Reviewing an antibody Fv against an acidic helical face of a worm protein-disulfide reductase

The site is a crowded patch of charge. Acidic side chains dominate two helices and the loops beside them, a few basic residues sit among them, and there is little greasy surface to cover. A binder has to answer those charges, reach the exposed backbone between them, and still bury enough surface to hold on. The target is protein-disulfide reductase from Caenorhabditis brenneri, and the binder is an antibody Fv, a heavy-chain and a light-chain variable domain. All structures here are models, and all effects on binding are predictions computed from those models, not measurements.

Target sequence: MSELLNGVQLLNQDSQVVDGGEHLKGKVVGLYFSASWCPPCRAFTPKLVRFFNEIKKNHPEFEVVFVSRDREDGDLREYFLEHMGEWVAIQFGDPKIQELLAQYEVKTIPSMRIIKPNGDVVVADARTEIQEKGSDPEALWEEWLAFYE

Starting design, the first reference: VH: EVQLQESGPSLVKPSQTLSLTCSVTGDSITIIYLSWIRKFPGNKLEYMGYISYEGKTYYHPSLKSRISITRDTSKNQHYLQLSSVTTEDTATYYCANRIPFYWGEGTLVTVSA VL: DIVLTQSPATLSVTPGDSVSLSCRASQSVNKYLHWYQQKSHESPRLLIKYASKLISGIPSRFSGSGSGTDFTLSINSVETEDFGMYFCQQGDRKPLTFGGGTKLEIK

A model of the two together, with the target as the first chain:
Amino acid sequence: MSELLNGVQLLNQDSQVVDGGEHLKGKVVGLYFSASWCPPCRAFTPKLVRFFNEIKKNHPEFEVVFVSRDREDGDLREYFLEHMGEWVAIQFGDPKIQELLAQYEVKTIPSMRIIKPNGDVVVADARTEIQEKGSDPEALWEEWLAFYE
Amino acid sequence: EVQLQESGPSLVKPSQTLSLTCSVTGDSITIIYLSWIRKFPGNKLEYMGYISYEGKTYYHPSLKSRISITRDTSKNQHYLQLSSVTTEDTATYYCANRIPFYWGEGTLVTVSA
Amino acid sequence: DIVLTQSPATLSVTPGDSVSLSCRASQSVNKYLHWYQQKSHESPRLLIKYASKLISGIPSRFSGSGSGTDFTLSINSVETEDFGMYFCQQGDRKPLTFGGGTKLEIK
């Protein structure tokens, strides 16, 4: 993950910009593909926030990277700052957004992938798993770690 | 649609704690960050701070020693407490979202002996 | 803290006049500058976000321009309902700050 996003500027909830390679070092990363104009995304995001907050209590290495399909910087910024958890977002206009959409063959949103540091996929449909199994976050996390190695 | 409404005492004595409630109606699940803003006599506005859904707070540095923002998600309510008030804390207090495009109606609090 | 300086402090006009309100930032806020209207006994109402994006439902006689440190709210042909206070607000960095306001009043 750190290599995949090295040199990519990430926005945090303090409106600061951090380097993706440094920030994601040692993290178990979920790539969250979403947009503010997408009603299913707006319905799912609160569930992801609750899941993330529960996991972070015992697993501070969990991190989410918002990969936005919003069409304007302001829409990305409002959605991230008002509706998302204490994670990070790829800056609007960064070409990495389109590269990740292509690399992970993202056809619909909301979509979420759990990935290894090298970008290999551990969980391809984390959105569905959180939606169906997220009521027991620790059990789901242990399932994911079994694939992570 | 989300609606925000402030409530609490309109008069507080110096040295006491100012306590206000923000009630959220409508789709409260979509509001993760809630802020407090005040408007002084003379039209100066001050962004006081915010609280996230998980209870993490940001406070304006000038208020950090006196302010507490808390929430009760089961009641869809957020609370402002400002301790050791003086007449300089007389203002209209608003709750709002974080950025803050949406504002409550506001409530005037007068600090007077 | 980023200081936002609004000028003029008061602007007295006749309905039908066109006006421009200034907001200057002590440091660049890029385009993260927003404009609000506040009438007596009401809460602030967002007019323009991100310097120039008109909010749905706001009359087209309102417009905004600028970036960086120098921003303008324009009202083309002021109507009687437009009198009140106007505030700018930067959302670029904490603490979020507001301008001191411009009072638009009838001459």

Numbering runs sequentially along each chain, so it does not follow antibody numbering schemes. In the starting model, the heavy chain covers target residues Q13, L81, E82 and M84, with R98 in its third CDR loop making the most contacts. The light chain covers D73, G74, R77 and E78, largely through Y32 and Y50. Each candidate below is built on the current reference and compared with it.

1. The first candidate combines heavy-chain Y to H at position 33 with light-chain Y to T at position 50. In the reference, heavy-chain Y33, in the first CDR loop, packs against target E82 and hydrogen-bonds to the backbone of M84. Light-chain Y50, in the second, packs on G74 and hydrogen-bonds to its backbone and to E78. The candidate ranks much lower, and the reference stays. Neither new residue settles into a reliable modelled position. Both are smaller than tyrosine, so lost cover is a likely cause, though the pair cannot be separated.

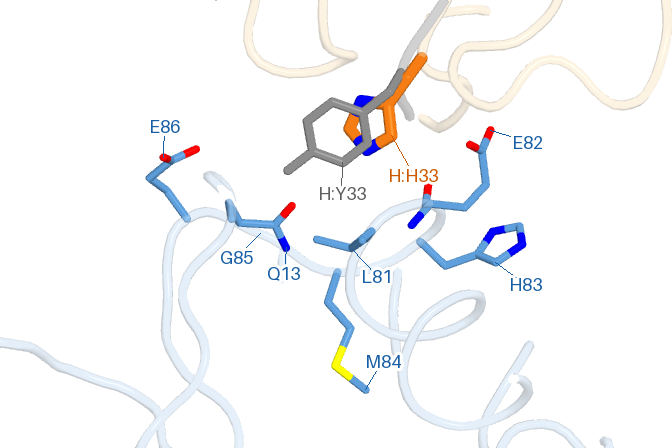
Heavy-chain Y to H at position 33, with the old side chain in gray, the new one in orange and target residues including E82 and M84 in blue. Each close-up shows one of several predicted models, with close polar atoms joined by dashes; the discussion ignores those that don't recur across predictions.

2. Next come heavy-chain R to S at position 98 and light-chain Y to L at position 32. The R98 side chain hydrogen-bonds to Q13, including its backbone, and to the backbone of L81, on which it also packs; its own backbone bonds to E82. Light-chain Y32, in the first CDR loop, hydrogen-bonds to D73 and packs on D73 and R77. The predicted effect is strongly negative, so the reference is unchanged. The model no longer places either residue with confidence. Serine is short and uncharged, and leucine cannot hydrogen-bond through its side chain, so both substitutions probably give up polar contacts.

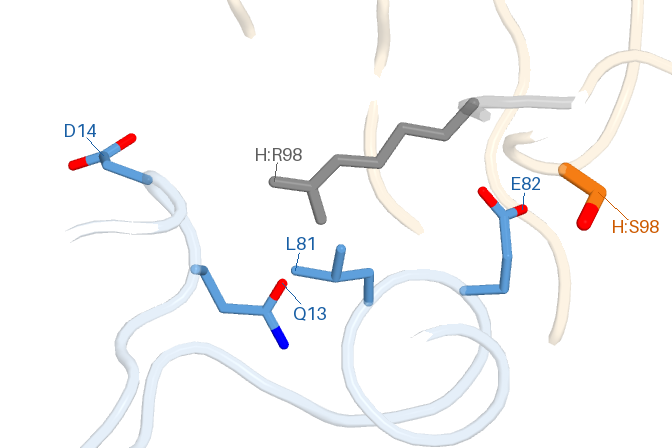
Heavy-chain R to S at position 98, laid onto the earlier design's pose, near target Q13, L81 and E82.

3. This candidate carries heavy-chain Y to M at position 53 and light-chain K to W at position 94. Heavy-chain Y53, in the second CDR loop, only grazes target R50, while light-chain K94, in the third, forms a salt bridge with D14. The candidate ranks lower, and the reference is kept. M53 now packs on V49, H83 and M84, and heavy-chain Y33 reaches Q13, yet W94 finds no lasting contact. That idle, bulky side chain may be part of the problem, but the added packing leaves the drop only partly explained.

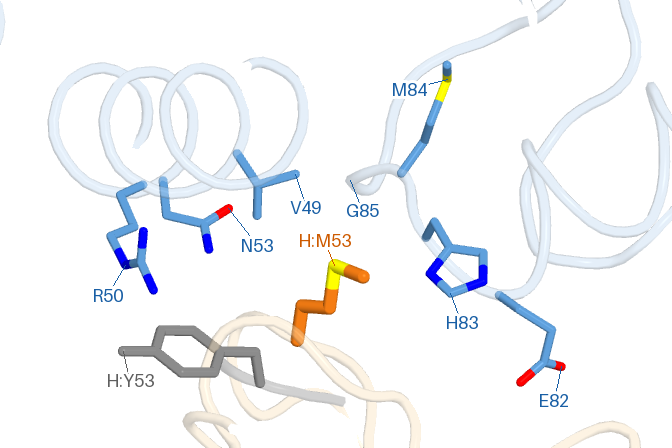
Heavy-chain Y to M at position 53, near target V49, R50, H83 and M84.

4. Here the substitutions are heavy-chain I to E at position 29 and heavy-chain R to Y at position 98. I29 packs on target P46, and R98 holds its network around Q13, L81 and E82. The modelled interface deteriorates badly, and the design is not carried forward. Both new residues lack a dependable placement. Tyrosine is large and can hydrogen-bond but has no positive charge, which hints that size alone does not replace arginine; the glutamate at 29 may also contribute.

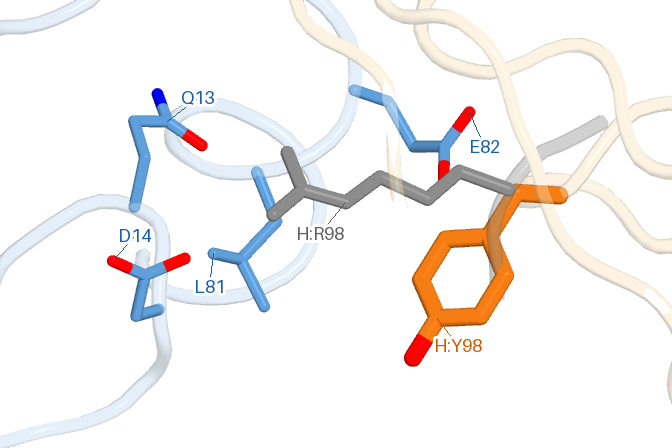
Heavy-chain R to Y at position 98, laid onto the earlier design's pose, near target Q13, L81 and E82.

5. Heavy-chain R to I at position 98 is paired with light-chain D to S at position 92. Besides the R98 contacts already described, the backbone of light-chain D92 hydrogen-bonds to target R77. This candidate falls far below the reference, which remains in place. The model gives no trustworthy position for I98 or S92. Isoleucine can neither carry charge nor hydrogen-bond through its side chain, a likely handicap at 98; what serine does at 92 cannot be told apart.

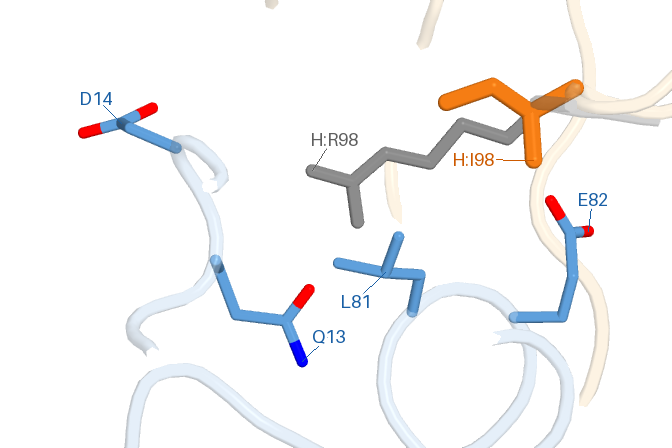
Heavy-chain R to I at position 98, laid onto the earlier design's pose, near target Q13, D14, L81 and E82.

6. Now heavy-chain I to L at position 99 joins light-chain G to D at position 91. I99 packs on target E78 and E82, with a backbone hydrogen bond to E82, and the backbone of light-chain G91 bonds to R77. The candidate ranks higher and becomes the new reference. L99 keeps its packing on E78 but loses its contacts with E82. D91 keeps the backbone bond and adds a salt bridge with R77, a plausible source of the gain because the charges are opposite, though the two substitutions are not tested apart.

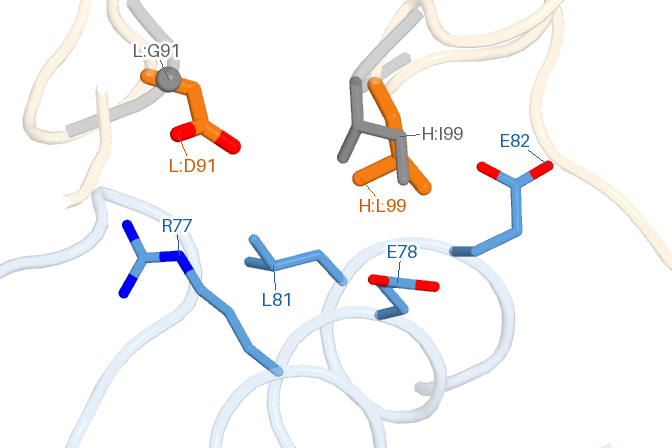
Heavy-chain I to L at position 99 and light-chain G to D at position 91, near target R77, E78 and E82.

7. Two neighbours in the first heavy-chain CDR loop change together: I to G at position 31 and I to V at position 32. I31 lightly brushes target E82, and I32 packs on H83. The predicted effect is sharply negative, and the reference holds. Neither position is modelled with confidence afterward. Both substitutions remove nonpolar bulk, glycine most of all, so weaker packing is the simplest inference.

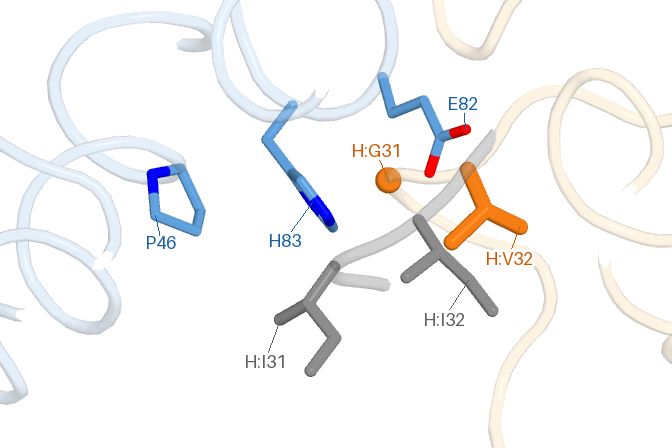
Heavy-chain I to G at position 31 and I to V at position 32, near target P46, E82 and H83.

8. The light chain takes both substitutions here: Y to R at position 32 and Y to L at position 50. In the current reference, Y32 hydrogen-bonds to target D73 and packs on R77, while Y50 packs on G74 and E78 and hydrogen-bonds to E78. The candidate ranks much lower and is set aside. Both residues lose a dependable modelled position. Each substitution removes an aromatic side chain that can also hydrogen-bond, and that loss probably matters more than the charge arginine brings.

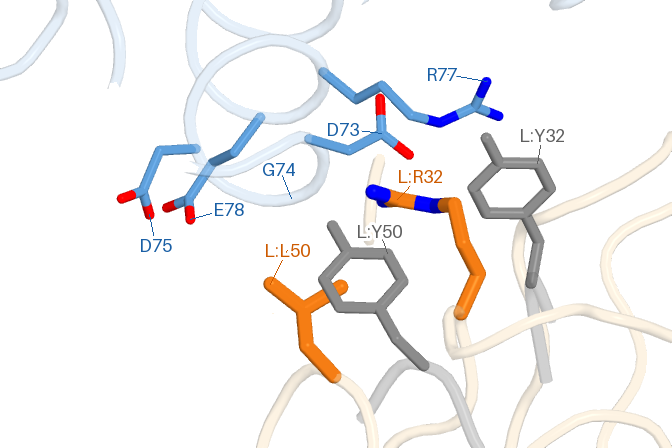
Light-chain Y to R at position 32 and Y to L at position 50, near target D73, G74, R77 and E78.

9. Heavy-chain R to E at position 98 comes with heavy-chain Y to S at position 102. R98 still spans target Q13, L81 and E82; Y102 has no steady contact with the target. The modelled interface again deteriorates severely, leaving the reference as it was. No confident arrangement emerges for either residue. Glutamate reverses the charge at 98 close to acidic E82, so repulsion is a reasonable suspicion, although Y102 cannot be ruled out.

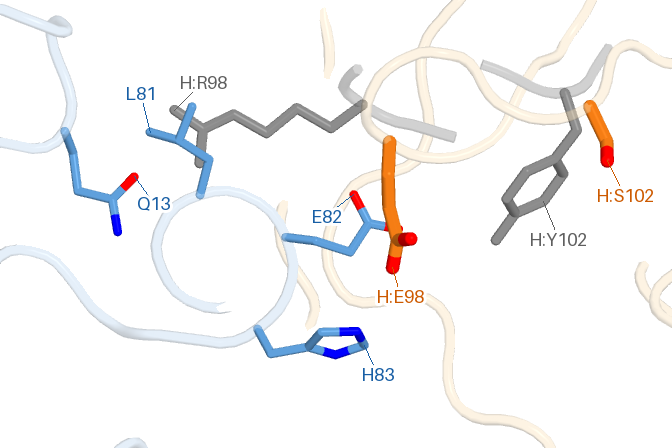
Heavy-chain R to E at position 98 and Y to S at position 102, laid onto the earlier design's pose, near target Q13, L81 and E82.

10. In the third light-chain CDR loop, D to E at position 91 is joined by R to Q at position 93. D91 holds target R77 through a salt bridge and a backbone hydrogen bond, and R93 touches nothing steadily. The candidate ranks higher and is carried forward as the reference. E91 keeps both links to R77, and Q93 remains without a steady contact. Elsewhere, heavy-chain Y33 gains Q13 and L81 while light-chain Y50 loses E78. These mixed changes do not clearly explain the improvement.

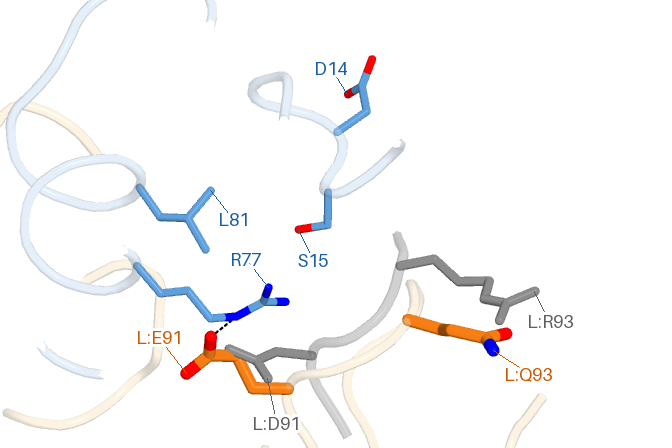
Light-chain D to E at position 91 and R to Q at position 93, near target D14 and R77.

11. Heavy-chain Y to W at position 53 is combined with light-chain Y to D at position 32. Y53 skims target V49 and N53, while Y32 hydrogen-bonds to D73 and packs on D73 and R77. The predicted effect is strongly negative, so the reference stays. Yet W53 packs on V49, N53 and G85, and D32 forms a salt bridge with R77. The contact to D73 is gone, and placing aspartate near that like-charged residue may be costly, but the contacts do not fully account for so large a fall.

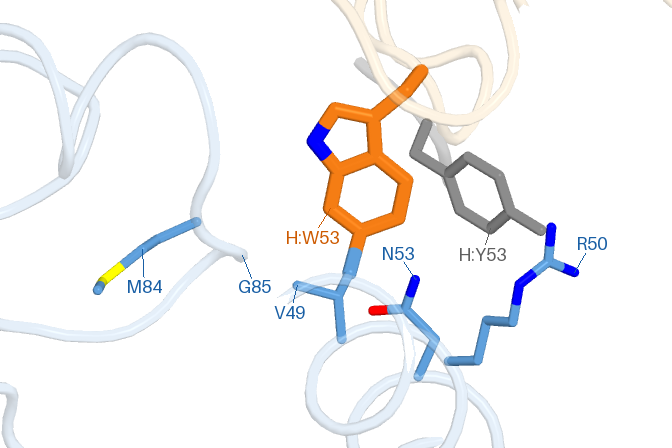
Heavy-chain Y to W at position 53, near target V49, N53 and G85.

12. This candidate has heavy-chain E to H at position 54 and heavy-chain R to D at position 98. E54 packs on target N53 but sits close to like-charged E86; R98 keeps its usual contacts. It ranks far lower, and the reference is retained. Neither histidine nor aspartate gets a reliable placement. Any relief from removing the negative charge at 54 does not rescue the pair, and aspartate near E82 probably suffers from like charge.

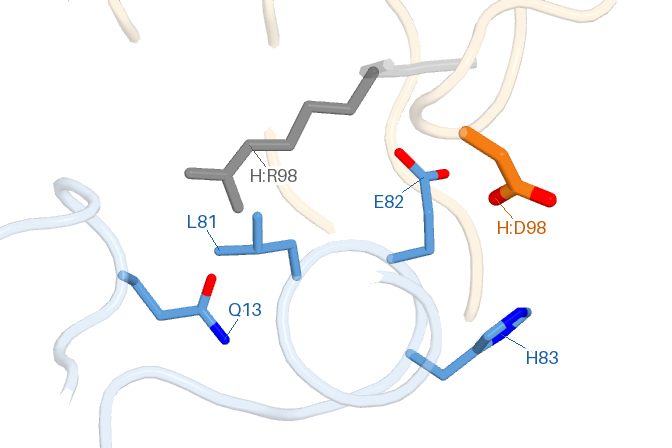
Heavy-chain R to D at position 98, laid onto the earlier design's pose, near target Q13, L81 and E82.

13. Heavy-chain Y to D at position 33 is tried with heavy-chain Y to L at position 53. Y33 now hydrogen-bonds to target Q13 and to the backbone of M84, and packs on L81 and E82; Y53 has only light contact with V49 and N53. The modelled interface deteriorates sharply, and the candidate is dropped. Both new residues are left without a confident position. Aspartate brings negative charge and less bulk beside E82, a likely penalty, while the share owed to L53 is unknown.

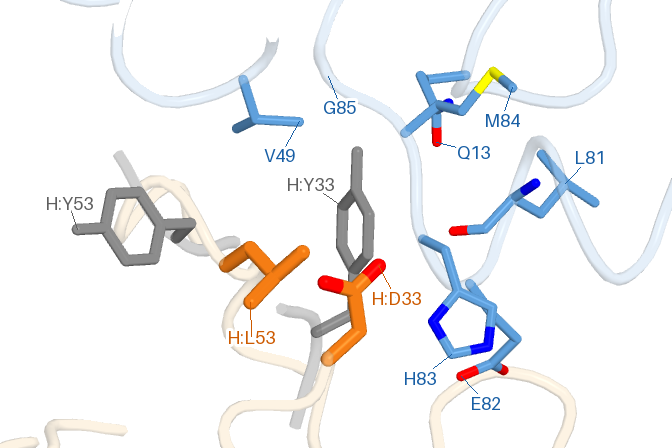
Heavy-chain Y to D at position 33 and Y to L at position 53, near target Q13, V49, L81, E82 and M84.

14. Three light-chain substitutions arrive together: K to S at position 31, I to E at position 55 and K to L at position 94. Neither K31 nor I55 has a steady target contact, whereas K94 forms a salt bridge with D14. The candidate ranks higher and becomes the reference. S31 and E55 still touch nothing steadily, and L94 packs on D14 in place of the salt bridge. Heavy-chain Y50 gains a hydrogen bond to the backbone of Q13, light-chain Y50 packs on E78 again, and the backbone of D92 bonds to R77. These added contacts may help, but no single substitution can claim the gain.

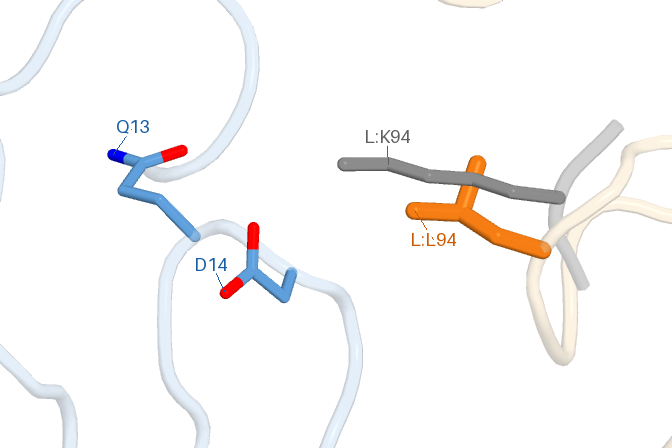
Light-chain K to L at position 94, near target Q13 and D14.

15. Heavy-chain R to K at position 98 is paired with light-chain E to S at position 91. R98 makes its full set of contacts with Q13, L81 and E82, and E91 holds R77 by salt bridge and backbone bond. The candidate ranks about level with the reference, which is not replaced. K98 keeps the hydrogen bonds but not the packing on L81; S91 keeps only the backbone bond. Lysine retains arginine's positive charge and much of its length, which probably explains why it is tolerated. Light-chain Y50 also regains hydrogen bonds to G74 and E78, which may offset the lost salt bridge.

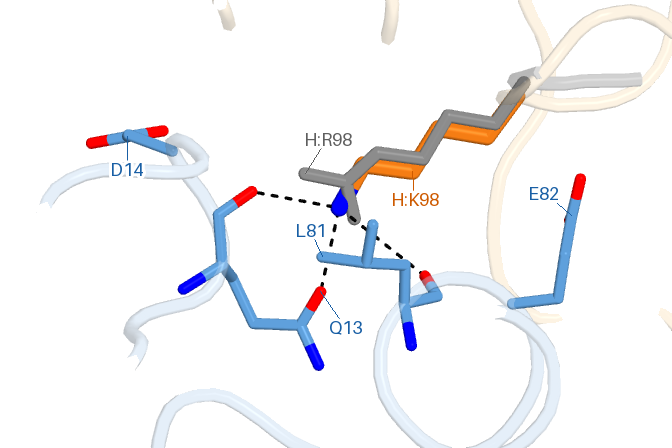
Heavy-chain R to K at position 98, near target Q13, L81 and E82.

16. Finally, heavy-chain S to A at position 28 accompanies heavy-chain K to R at position 56. S28 has no steady target contact, while K56 forms salt bridges with D14 and E86 and packs on E86. The predicted effect is essentially neutral, so the reference stands. A28 is equally idle, and R56 keeps both salt bridges without the packing. Swapping one long, positively charged side chain for another likely preserves what matters here.

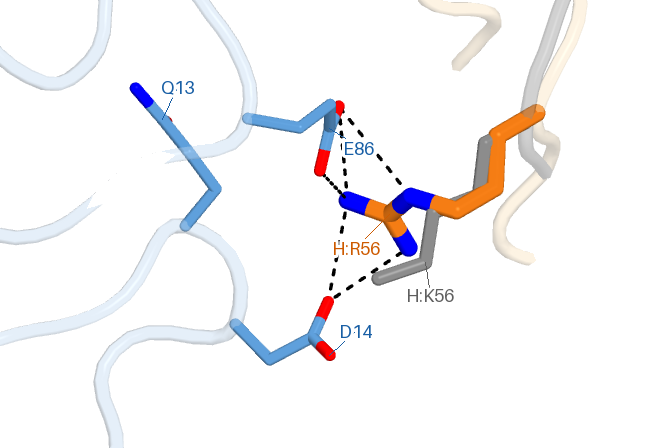
Heavy-chain K to R at position 56, near target D14 and E86.

The best design overall is therefore the reference set by candidate 14. It differs from the start by L99 in the heavy chain and S31, E55, E91, Q93 and L94 in the light chain, and it is predicted to rank far above the starting design.

Final design: VH: EVQLQESGPSLVKPSQTLSLTCSVTGDSITIIYLSWIRKFPGNKLEYMGYISYEGKTYYHPSLKSRISITRDTSKNQHYLQLSSVTTEDTATYYCANRLPFYWGEGTLVTVSA VL: DIVLTQSPATLSVTPGDSVSLSCRASQSVNSYLHWYQQKSHESPRLLIKYASKLESGIPSRFSGSGSGTDFTLSINSVETEDFGMYFCQQEDQLPLTFGGGTKLEIK

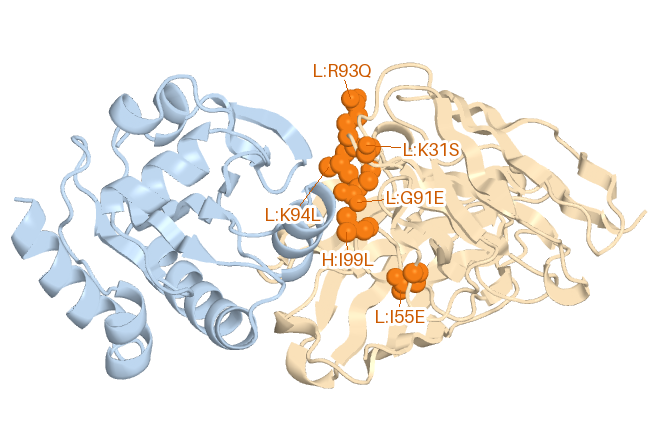
The whole final complex, with the target in pale blue, the binder in pale orange and the side chains that differ from the start as orange spheres.

What this target wants, as far as the predictions show, is a long, positively charged side chain at heavy-chain 98, serving Q13, L81 and E82. Arginine is the reference and lysine holds level, while small, nonpolar, aromatic and acidic replacements all appear in candidates that fall far behind. Each had a partner substitution, but the pattern is consistent. Heavy-chain 56 likewise suits lysine or arginine, facing acidic D14 and E86.

The predictions also favor keeping tyrosine at heavy-chain 33 and at light-chain 32 and 50, where an aromatic side chain that can hydrogen-bond meets a mixed polar surface. Every replacement tried there sits in a much weaker candidate, though never alone. Nonpolar bulk at heavy-chain 31 and 32 looks worth keeping, with the same caution. At heavy-chain 53, methionine, tryptophan and leucine all appear in weaker candidates, even when packing increases, so extra contact there is no guarantee of a gain.

At light-chain 91, an acidic residue facing R77 accompanies two improvements, yet serine appears in a candidate that holds level, so the salt bridge looks useful rather than essential. Light-chain 94 accepts leucine in an improved combination, while tryptophan appears in a weaker one; a salt bridge to D14 is not required there. Leucine at heavy-chain 99 is also part of an improvement. Heavy-chain N97 and F101 and light-chain K49 and K53 make contacts in the final model but were never varied, so their importance is open.

Above all, avoid placing negative charge beside E82 or D73, and avoid trading the central arginine or the tyrosines for smaller side chains. The most useful next step is to test the paired substitutions one at a time.